The target is the flagellar protein FliL from Reinekea.

Target sequence: MLSRCFKNRFRFFALSCAVSMGFSFAVAADLPPGTAYVELQPAFTLNYGQTTKVRYLQAAVTLRVRDELAAVVVAVHLDAIRHEIIMLFARQSEETVRSSVGREDILEQALEAVQALMIKETGEILVDRVLFTSWVVQS

Starting nanobody sequence: QVQLQESGGGLVQAGGSLRLSCKASGIIFSRRIMTWYRQAPGKERELVALIGRFGNIITVDSVKGRFTISRDNVQNTVYLEMNNLKPEDTAVYYCNAIDSLTLENYWGQGTQVTVSS

Predicted starting complex, target first:
Amino acid sequence: MLSRCFKNRFRFFALSCAVSMGFSFAVAADLPPGTAYVELQPAFTLNYGQTTKVRYLQAAVTLRVRDELAAVVVAVHLDAIRHEIIMLFARQSEETVRSSVGREDILEQALEAVQALMIKETGEILVDRVLFTSWVVQS
Amino acid sequence: QVQLQESGGGLVQAGGSLRLSCKASGIIFSRRIMTWYRQAPGKERELVALIGRFGNIITVDSVKGRFTISRDNVQNTVYLEMNNLKPEDTAVYYCNAIDSLTLENYWGQGTQVTVSS
């Protein structure tokens, strides 16, 4: 009942910190071995101003996937994933892009968009986090 | 205890309409991706439509324009409005809830939809 981890569900236990404290019902989830990160290259650049000031967002986006097999599957769909994220960023207002609350909202929406796309294309969610590994707003 | 309860299935003539509902309890509904699947006899279960936490909607090509998914986060219910039904839509329709952070998913028991020609 430990989750059947999705690649190496038989890993055990060298992880006990010196002393095992009993395995009740609450299992704190460590990342499974083989957790992988897929970076969407190149970074995203969007211009959201047509004023005399140069205004743009530059964002680096990384996907966390549950194992290396999931990473290979996700990599097949990187163009579609990139398109979804570009469309998400493009519909944001400048005000949202500049705010920390707005950035967190965009992050959650990005995760949903990628997960929905993976379910559609592969039947599995595959991606469990989206990370903005850089987020630069220039004005 | 998580429960997903589908309702609204039944027998309908081709060209008719049905509205399926799936009421959820025991989960934080507003944080789930809600999905309708269907399984016809002798076939694998297939995606029909999905609605995300932020209203992002995916509908498969075979039902696009005929089926509409929606959700009510106050009533903890996801809906599938099915219009212009065809005999090929005959299946058991299942509701599914997916937690995007923990990756746990839960299934309803299914509701039968039968479309007569």

All structures and binding effects described here are computed, and only experiments could confirm them.

## R53Y

The binder's Arg53, in CDR2, makes a backbone hydrogen bond to target Glu112. What does R53Y do?

It is predicted to be helpful, and this mutant becomes the parent for further changes. Tyr53 keeps the bond, while binder Ile33 gains contact with target Ile119, so the benefit may be indirect.

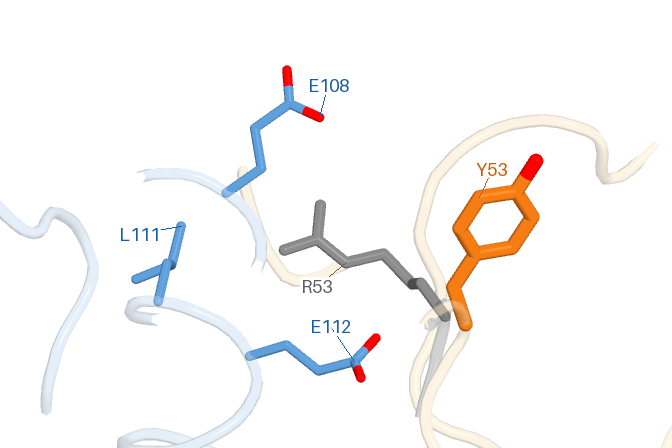
R53Y, with the old side chain gray, the new one orange, and target Glu108, Leu111 and Glu112 blue. These views use one predicted model apiece and draw its polar contacts as dashes; the text follows the consensus of the predictions, so the two can differ.

## I33M and N56I

Ile33 in CDR1 touches target Glu112, Gln115 and Ile119, while Asn56 in CDR2 hydrogen-bonds to Glu112 and touches Ala113. How do I33M and N56I fare together?

The mutant is expected to be a stronger binder and becomes the parent. Met33 trades target Ile119 for Ala116, and Ile56 rests against Glu112, Ala113 and Ala116. Binder Leu47, Ile98 and Ser100 pick up target Ile119, Ile125 and Leu111, respectively. Broader nonpolar contact probably helps, though neither change can be credited alone.

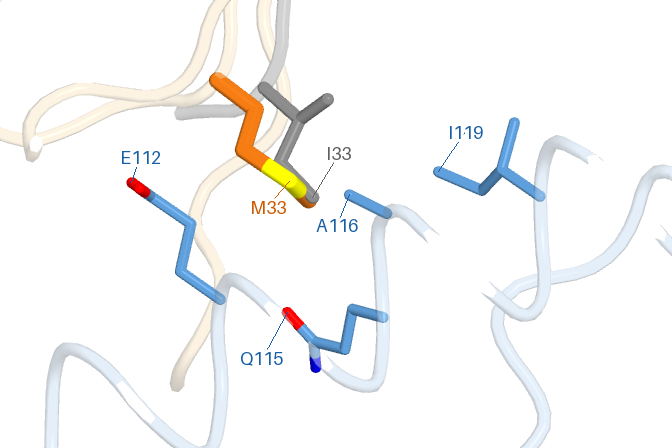
I33M beside target Glu112, Gln115, Ala116 and Ile119.

## M33R

Binder Met33 lies against target Glu112, Gln115 and Ala116. With a glutamate nearby, what comes of M33R?

It is predicted to be very harmful, so the parent stays. No reliable bound arrangement emerges. Perhaps burying a charge in this partly nonpolar spot costs more than the glutamate could repay.

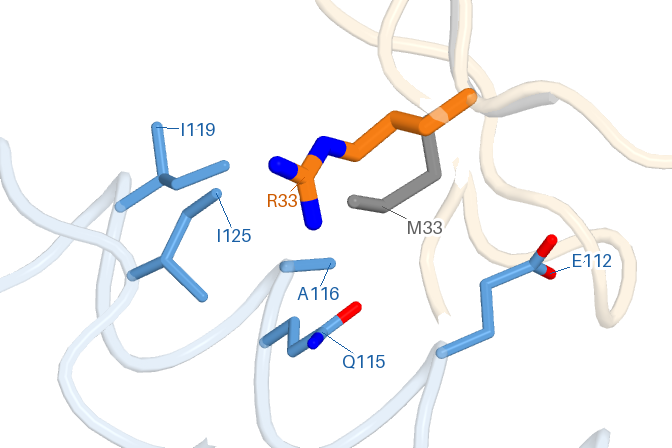
M33R overlaid on the parent's pose, with target Glu112, Gln115, Ala116 and Ile119.

## I56T

Binder Ile56 touches target Glu112, Ala113 and Ala116. What happens when I56T makes it smaller and more polar?

The change is predicted to be harmless but no improvement, and Ile56 stays. Thr56 leaves both alanines but still touches Glu112 and hydrogen-bonds to it, plausibly an even trade.

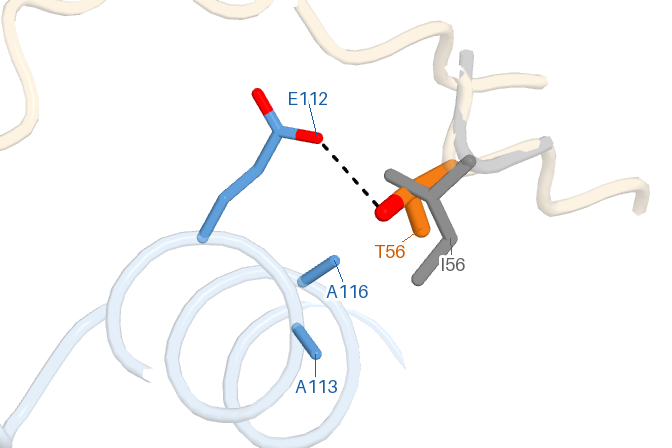
I56T near target Glu112, Ala113 and Ala116, with the parent overlaid on the mutant's pose.

## I98L, D99R and N105Q

In CDR3, Ile98 touches target Ile125, while Asp99 and Asn105 have no lasting partner on the target. Where do I98L, D99R and N105Q lead?

Together they are predicted to be helpful, and all are carried forward. Leu98 keeps Ile125, Gln105 grazes it, and Arg99 forms a salt bridge with target Glu108. Binder Arg31 and Leu101 also settle against Glu108, and Leu47 reaches target Lys120, although Met33 leaves Glu112. A positive charge plausibly suits this acidic patch, but this mutant cannot separate the three effects.

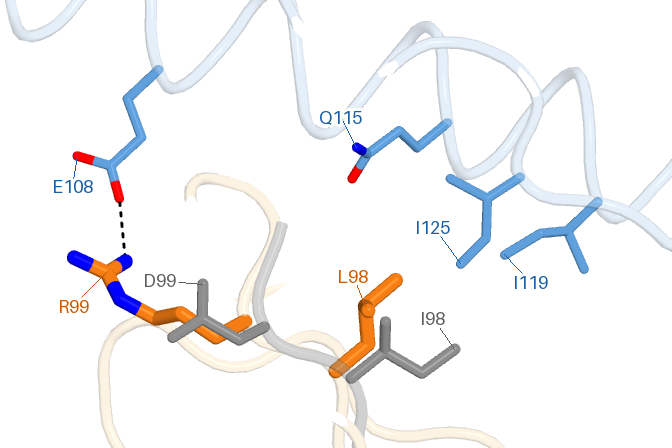
I98L and D99R with target Glu108, Gln115, Ile119 and Ile125.

## R31K

Arg31 in CDR1 leans on target Glu108 and forms a salt bridge with it. Does R31K matter?

Binding is expected to be about the same, and the parent stays. Lys31 keeps the salt bridge without the packing, suggesting that the packing adds little.

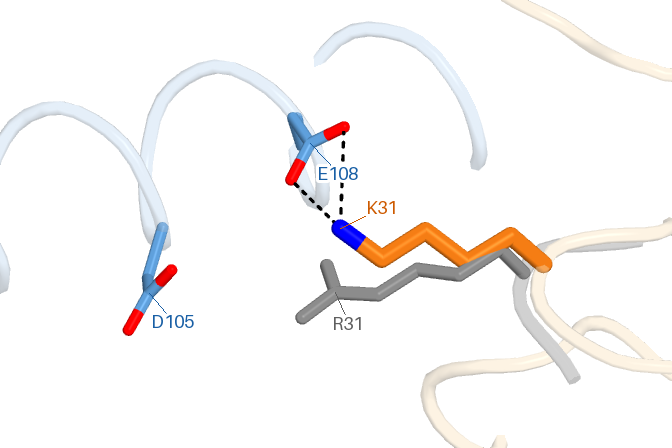
R31K beside target Asp105 and Glu108.

## R31S, G55A and L98P

Binder Arg31 pairs with target Glu108, Gly55 in CDR2 brushes Glu112, and Leu98 touches Ile125. What follows from R31S, G55A and L98P?

This mutant is expected to be a much weaker binder and is dropped. Ser31 loses Glu108, Ala55 makes a backbone hydrogen bond to Glu112, and Pro98 touches Ile119 and Ile125. The binder shifts, gaining contacts through Met33 and Tyr53 but losing some through Leu47, Phe54 and Ile56. A backbone strained by adding proline or removing glycine could be responsible, as could the lost charge.

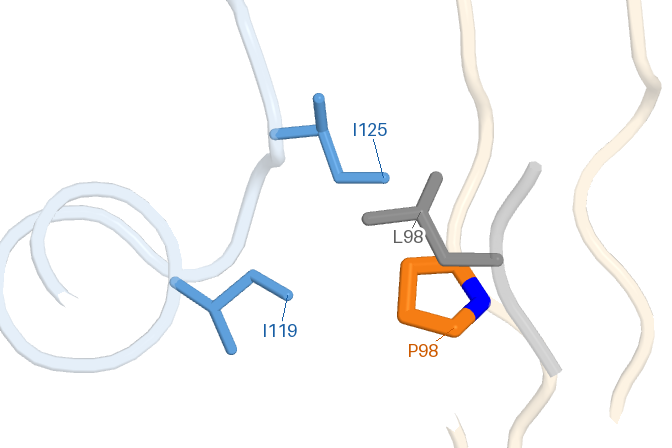
L98P near target Ile119 and Ile125, with the parent overlaid on the mutant's pose.

## R32N and Y53R

Arg32 in CDR1 has no persistent target contact, and binder Tyr53 makes a backbone hydrogen bond to target Glu112. What if R32N accompanies the reversal Y53R?

The pair is predicted to be harmless, without displacing the parent. Asn32 stays unengaged, while Arg53 keeps the bond and adds a salt bridge to target Glu108. Binder Arg31 loses that same glutamate and Met33 loses target Gln115, so gains and losses may cancel.

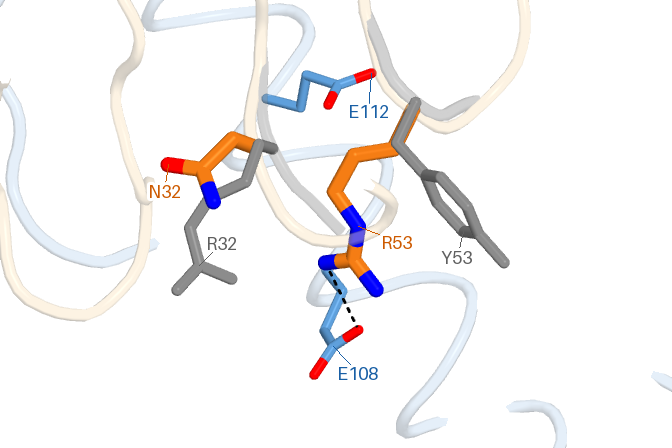
Y53R and R32N with target Glu108 and Glu112.

## G52K, R99Y and S100Y

Gly52 in CDR2 skims target Glu112. In CDR3, Arg99 pairs with target Glu108, while Ser100 touches Leu111 and hydrogen-bonds to Gln115 through both backbone and side chain. How does the binder respond to G52K, R99Y and S100Y?

The combination is predicted to be very harmful and is discarded. The binder cannot be placed with confidence, so crowding and the missing Arg99 salt bridge are only possible explanations.

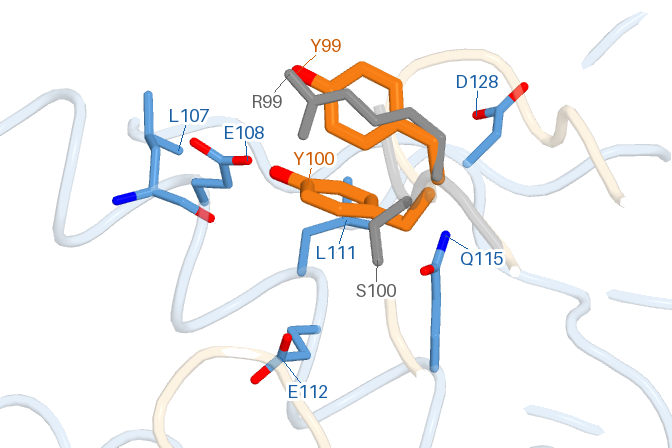
S100Y and R99Y overlaid on the parent's pose, near target Glu108, Leu111, Glu112 and Gln115.

## S100Y

Binder Ser100 engages target Leu111 and Gln115. What does S100Y do by itself?

The mutant is expected to be a weaker binder, so serine stays. Tyr100 retains Leu111 and adds packing and a hydrogen bond with target Glu112, but loses the side-chain bond to Gln115. Binder Met33 regains Glu112, while Leu101 leaves target Glu108. Serine's small size and its bond may be worth more than the added contacts.

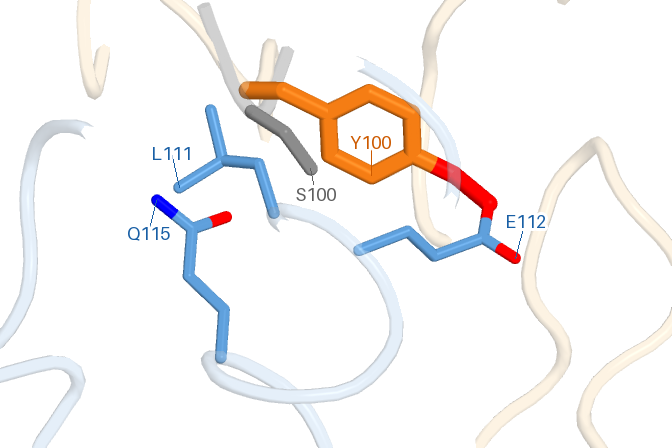
S100Y beside target Leu111, Glu112 and Gln115.

## F54S

Phe54 in CDR2 covers target Glu108, Gln109 and Glu112, with a backbone hydrogen bond to the last. What is the effect of removing its ring with F54S?

The change is predicted to be helpful and joins the parent. Ser54 keeps Gln109 and the backbone bond, and adds a side-chain hydrogen bond to Glu112. Binder Tyr53 now lies against Glu108 and bonds to the backbone of Gln109. Binder Met33 trades target Gln115 for Glu112, while Arg31 and Ile56 lose some packing. A small hydroxyl side chain probably suits this polar surface better than a nonpolar ring.

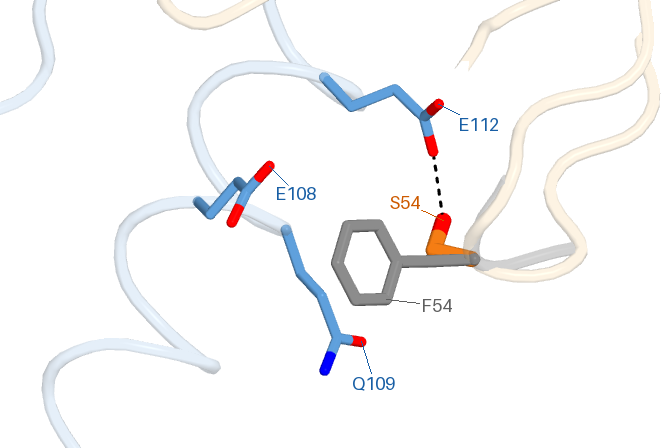
F54S beside target Glu108, Gln109 and Glu112.

## L98V and L101R

In CDR3, Leu98 meets target Ile125 and Leu101 meets target Glu108. What should we expect of L98V with L101R?

They are predicted to be very harmful, and both leucines stay. Val98 still touches Ile125, and Arg101 gains a salt bridge to Glu108 and a backbone hydrogen bond to target Arg129. However, binder Arg99 loses its salt bridge, Met33 leaves target Glu112, and Tyr53 switches its hydrogen bonding from Gln109 to Glu108. The binder's arginines may compete, or valine may fit less well.

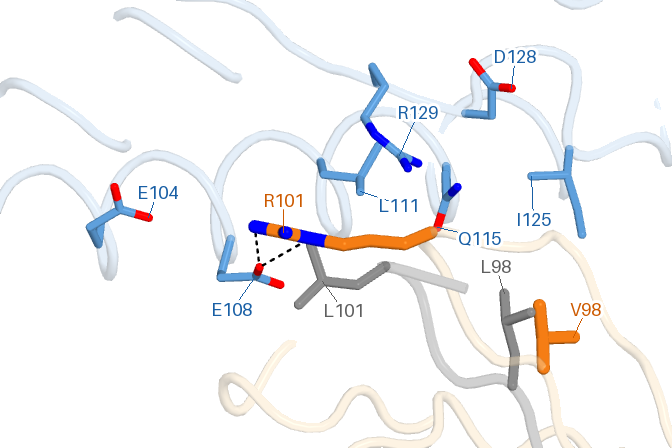
L101R and L98V with target Glu108, Ile125 and Arg129.

## L98I

Binder Leu98 rests on target Ile125. Does returning to its isomer with L98I make a difference?

The mutant is expected to be a weaker binder, so leucine remains. Ile98 still touches Ile125, as binder Leu103 now does, while Tyr53 loses its bond to target Gln109. The contacts offer no clear explanation, though branching near the backbone may be unfavorable here.

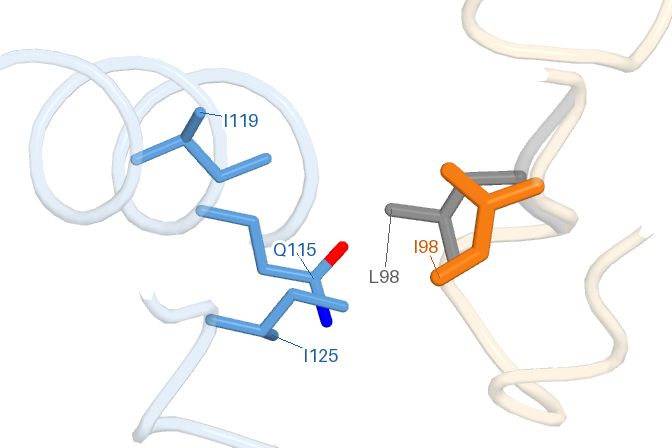
L98I beside target Gln115, Ile119 and Ile125.

## S100Q

Binder Ser100 touches target Leu111 and hydrogen-bonds to Gln115. How does S100Q, with its longer polar side chain, compare?

It is predicted to be harmful and is not kept. Gln100 lies against target Glu112 and Gln115 and keeps the backbone bond, but loses Leu111 and the side-chain bond. Despite new packing elsewhere, binder Arg99 and Leu101 lose target Glu108, and Tyr53 loses its bond to Gln109. As with tyrosine, extra bulk may unsettle the loop.

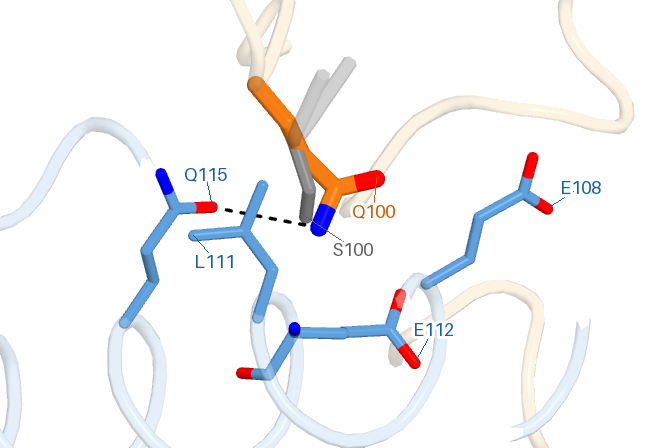
S100Q beside target Glu108, Leu111, Glu112 and Gln115.

## G52N and L103R

Binder Gly52 only just reaches target Glu112, and Leu103 in CDR3 touches target Asp128. What do G52N and L103R bring?

The mutant is expected to be a much weaker binder, and the parent stands. Asn52 presses on Glu112, while Arg103 keeps Asp128 but approaches the like charge of target Arg66. Binder Ser54 loses its bonds to Glu112 and Ile56 loses Ala113, though Leu101 gains target Leu111. Crowding, repulsion or both could be to blame.

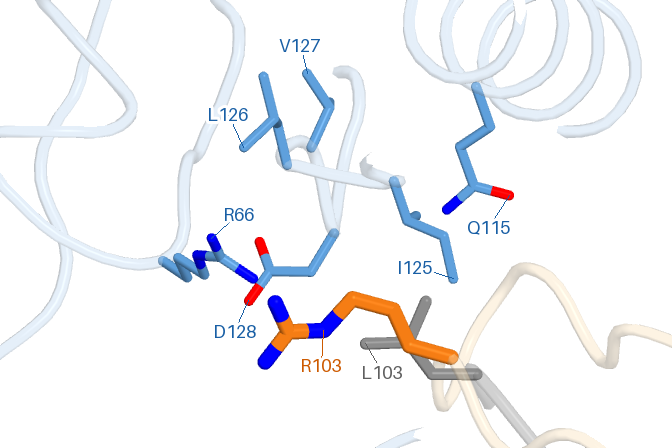
L103R with target Arg66, Ile125 and Asp128.

## What the predictions favor

The best design is the F54S mutant, which also carries I33M, R53Y, N56I, I98L, D99R and N105Q. It is expected to be a much stronger binder than the starting nanobody, and its interface is modelled with confidence.

Final sequence: QVQLQESGGGLVQAGGSLRLSCKASGIIFSRRMMTWYRQAPGKERELVALIGYSGIIITVDSVKGRFTISRDNVQNTVYLEMNNLKPEDTAVYYCNALRSLTLEQYWGQGTQVTVSS

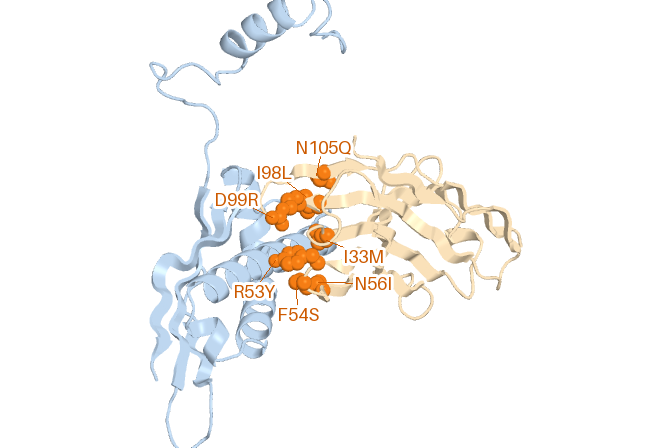
The final complex, with the target pale blue, the binder pale orange and the changed side chains as orange spheres.

The predictions favor positive and hydrogen-bonding side chains along the acidic stretch of the target's helix. Binder Arg31 and Arg99 pair with target Glu108, and lysine also serves at position 31. Binder Tyr53 and Ser54 hydrogen-bond around target Gln109 and Glu112, while the small Ser100 holds target Gln115.

Farther along, the modelled interface is mainly nonpolar. Binder Met33, Leu47, Leu50, Ile56 and Ile58 cover target Ala113, Ala116, Ile119 and Lys120, with threonine tolerated at position 56. Against target Ile125, leucine is preferred to isoleucine at binder position 98.

The predictions argue against arginine at binder position 33 and larger side chains at 100. Replacing Gly52, putting proline at 98, or adding arginine at 101 or 103 also warrants caution, although these were tried only alongside other changes.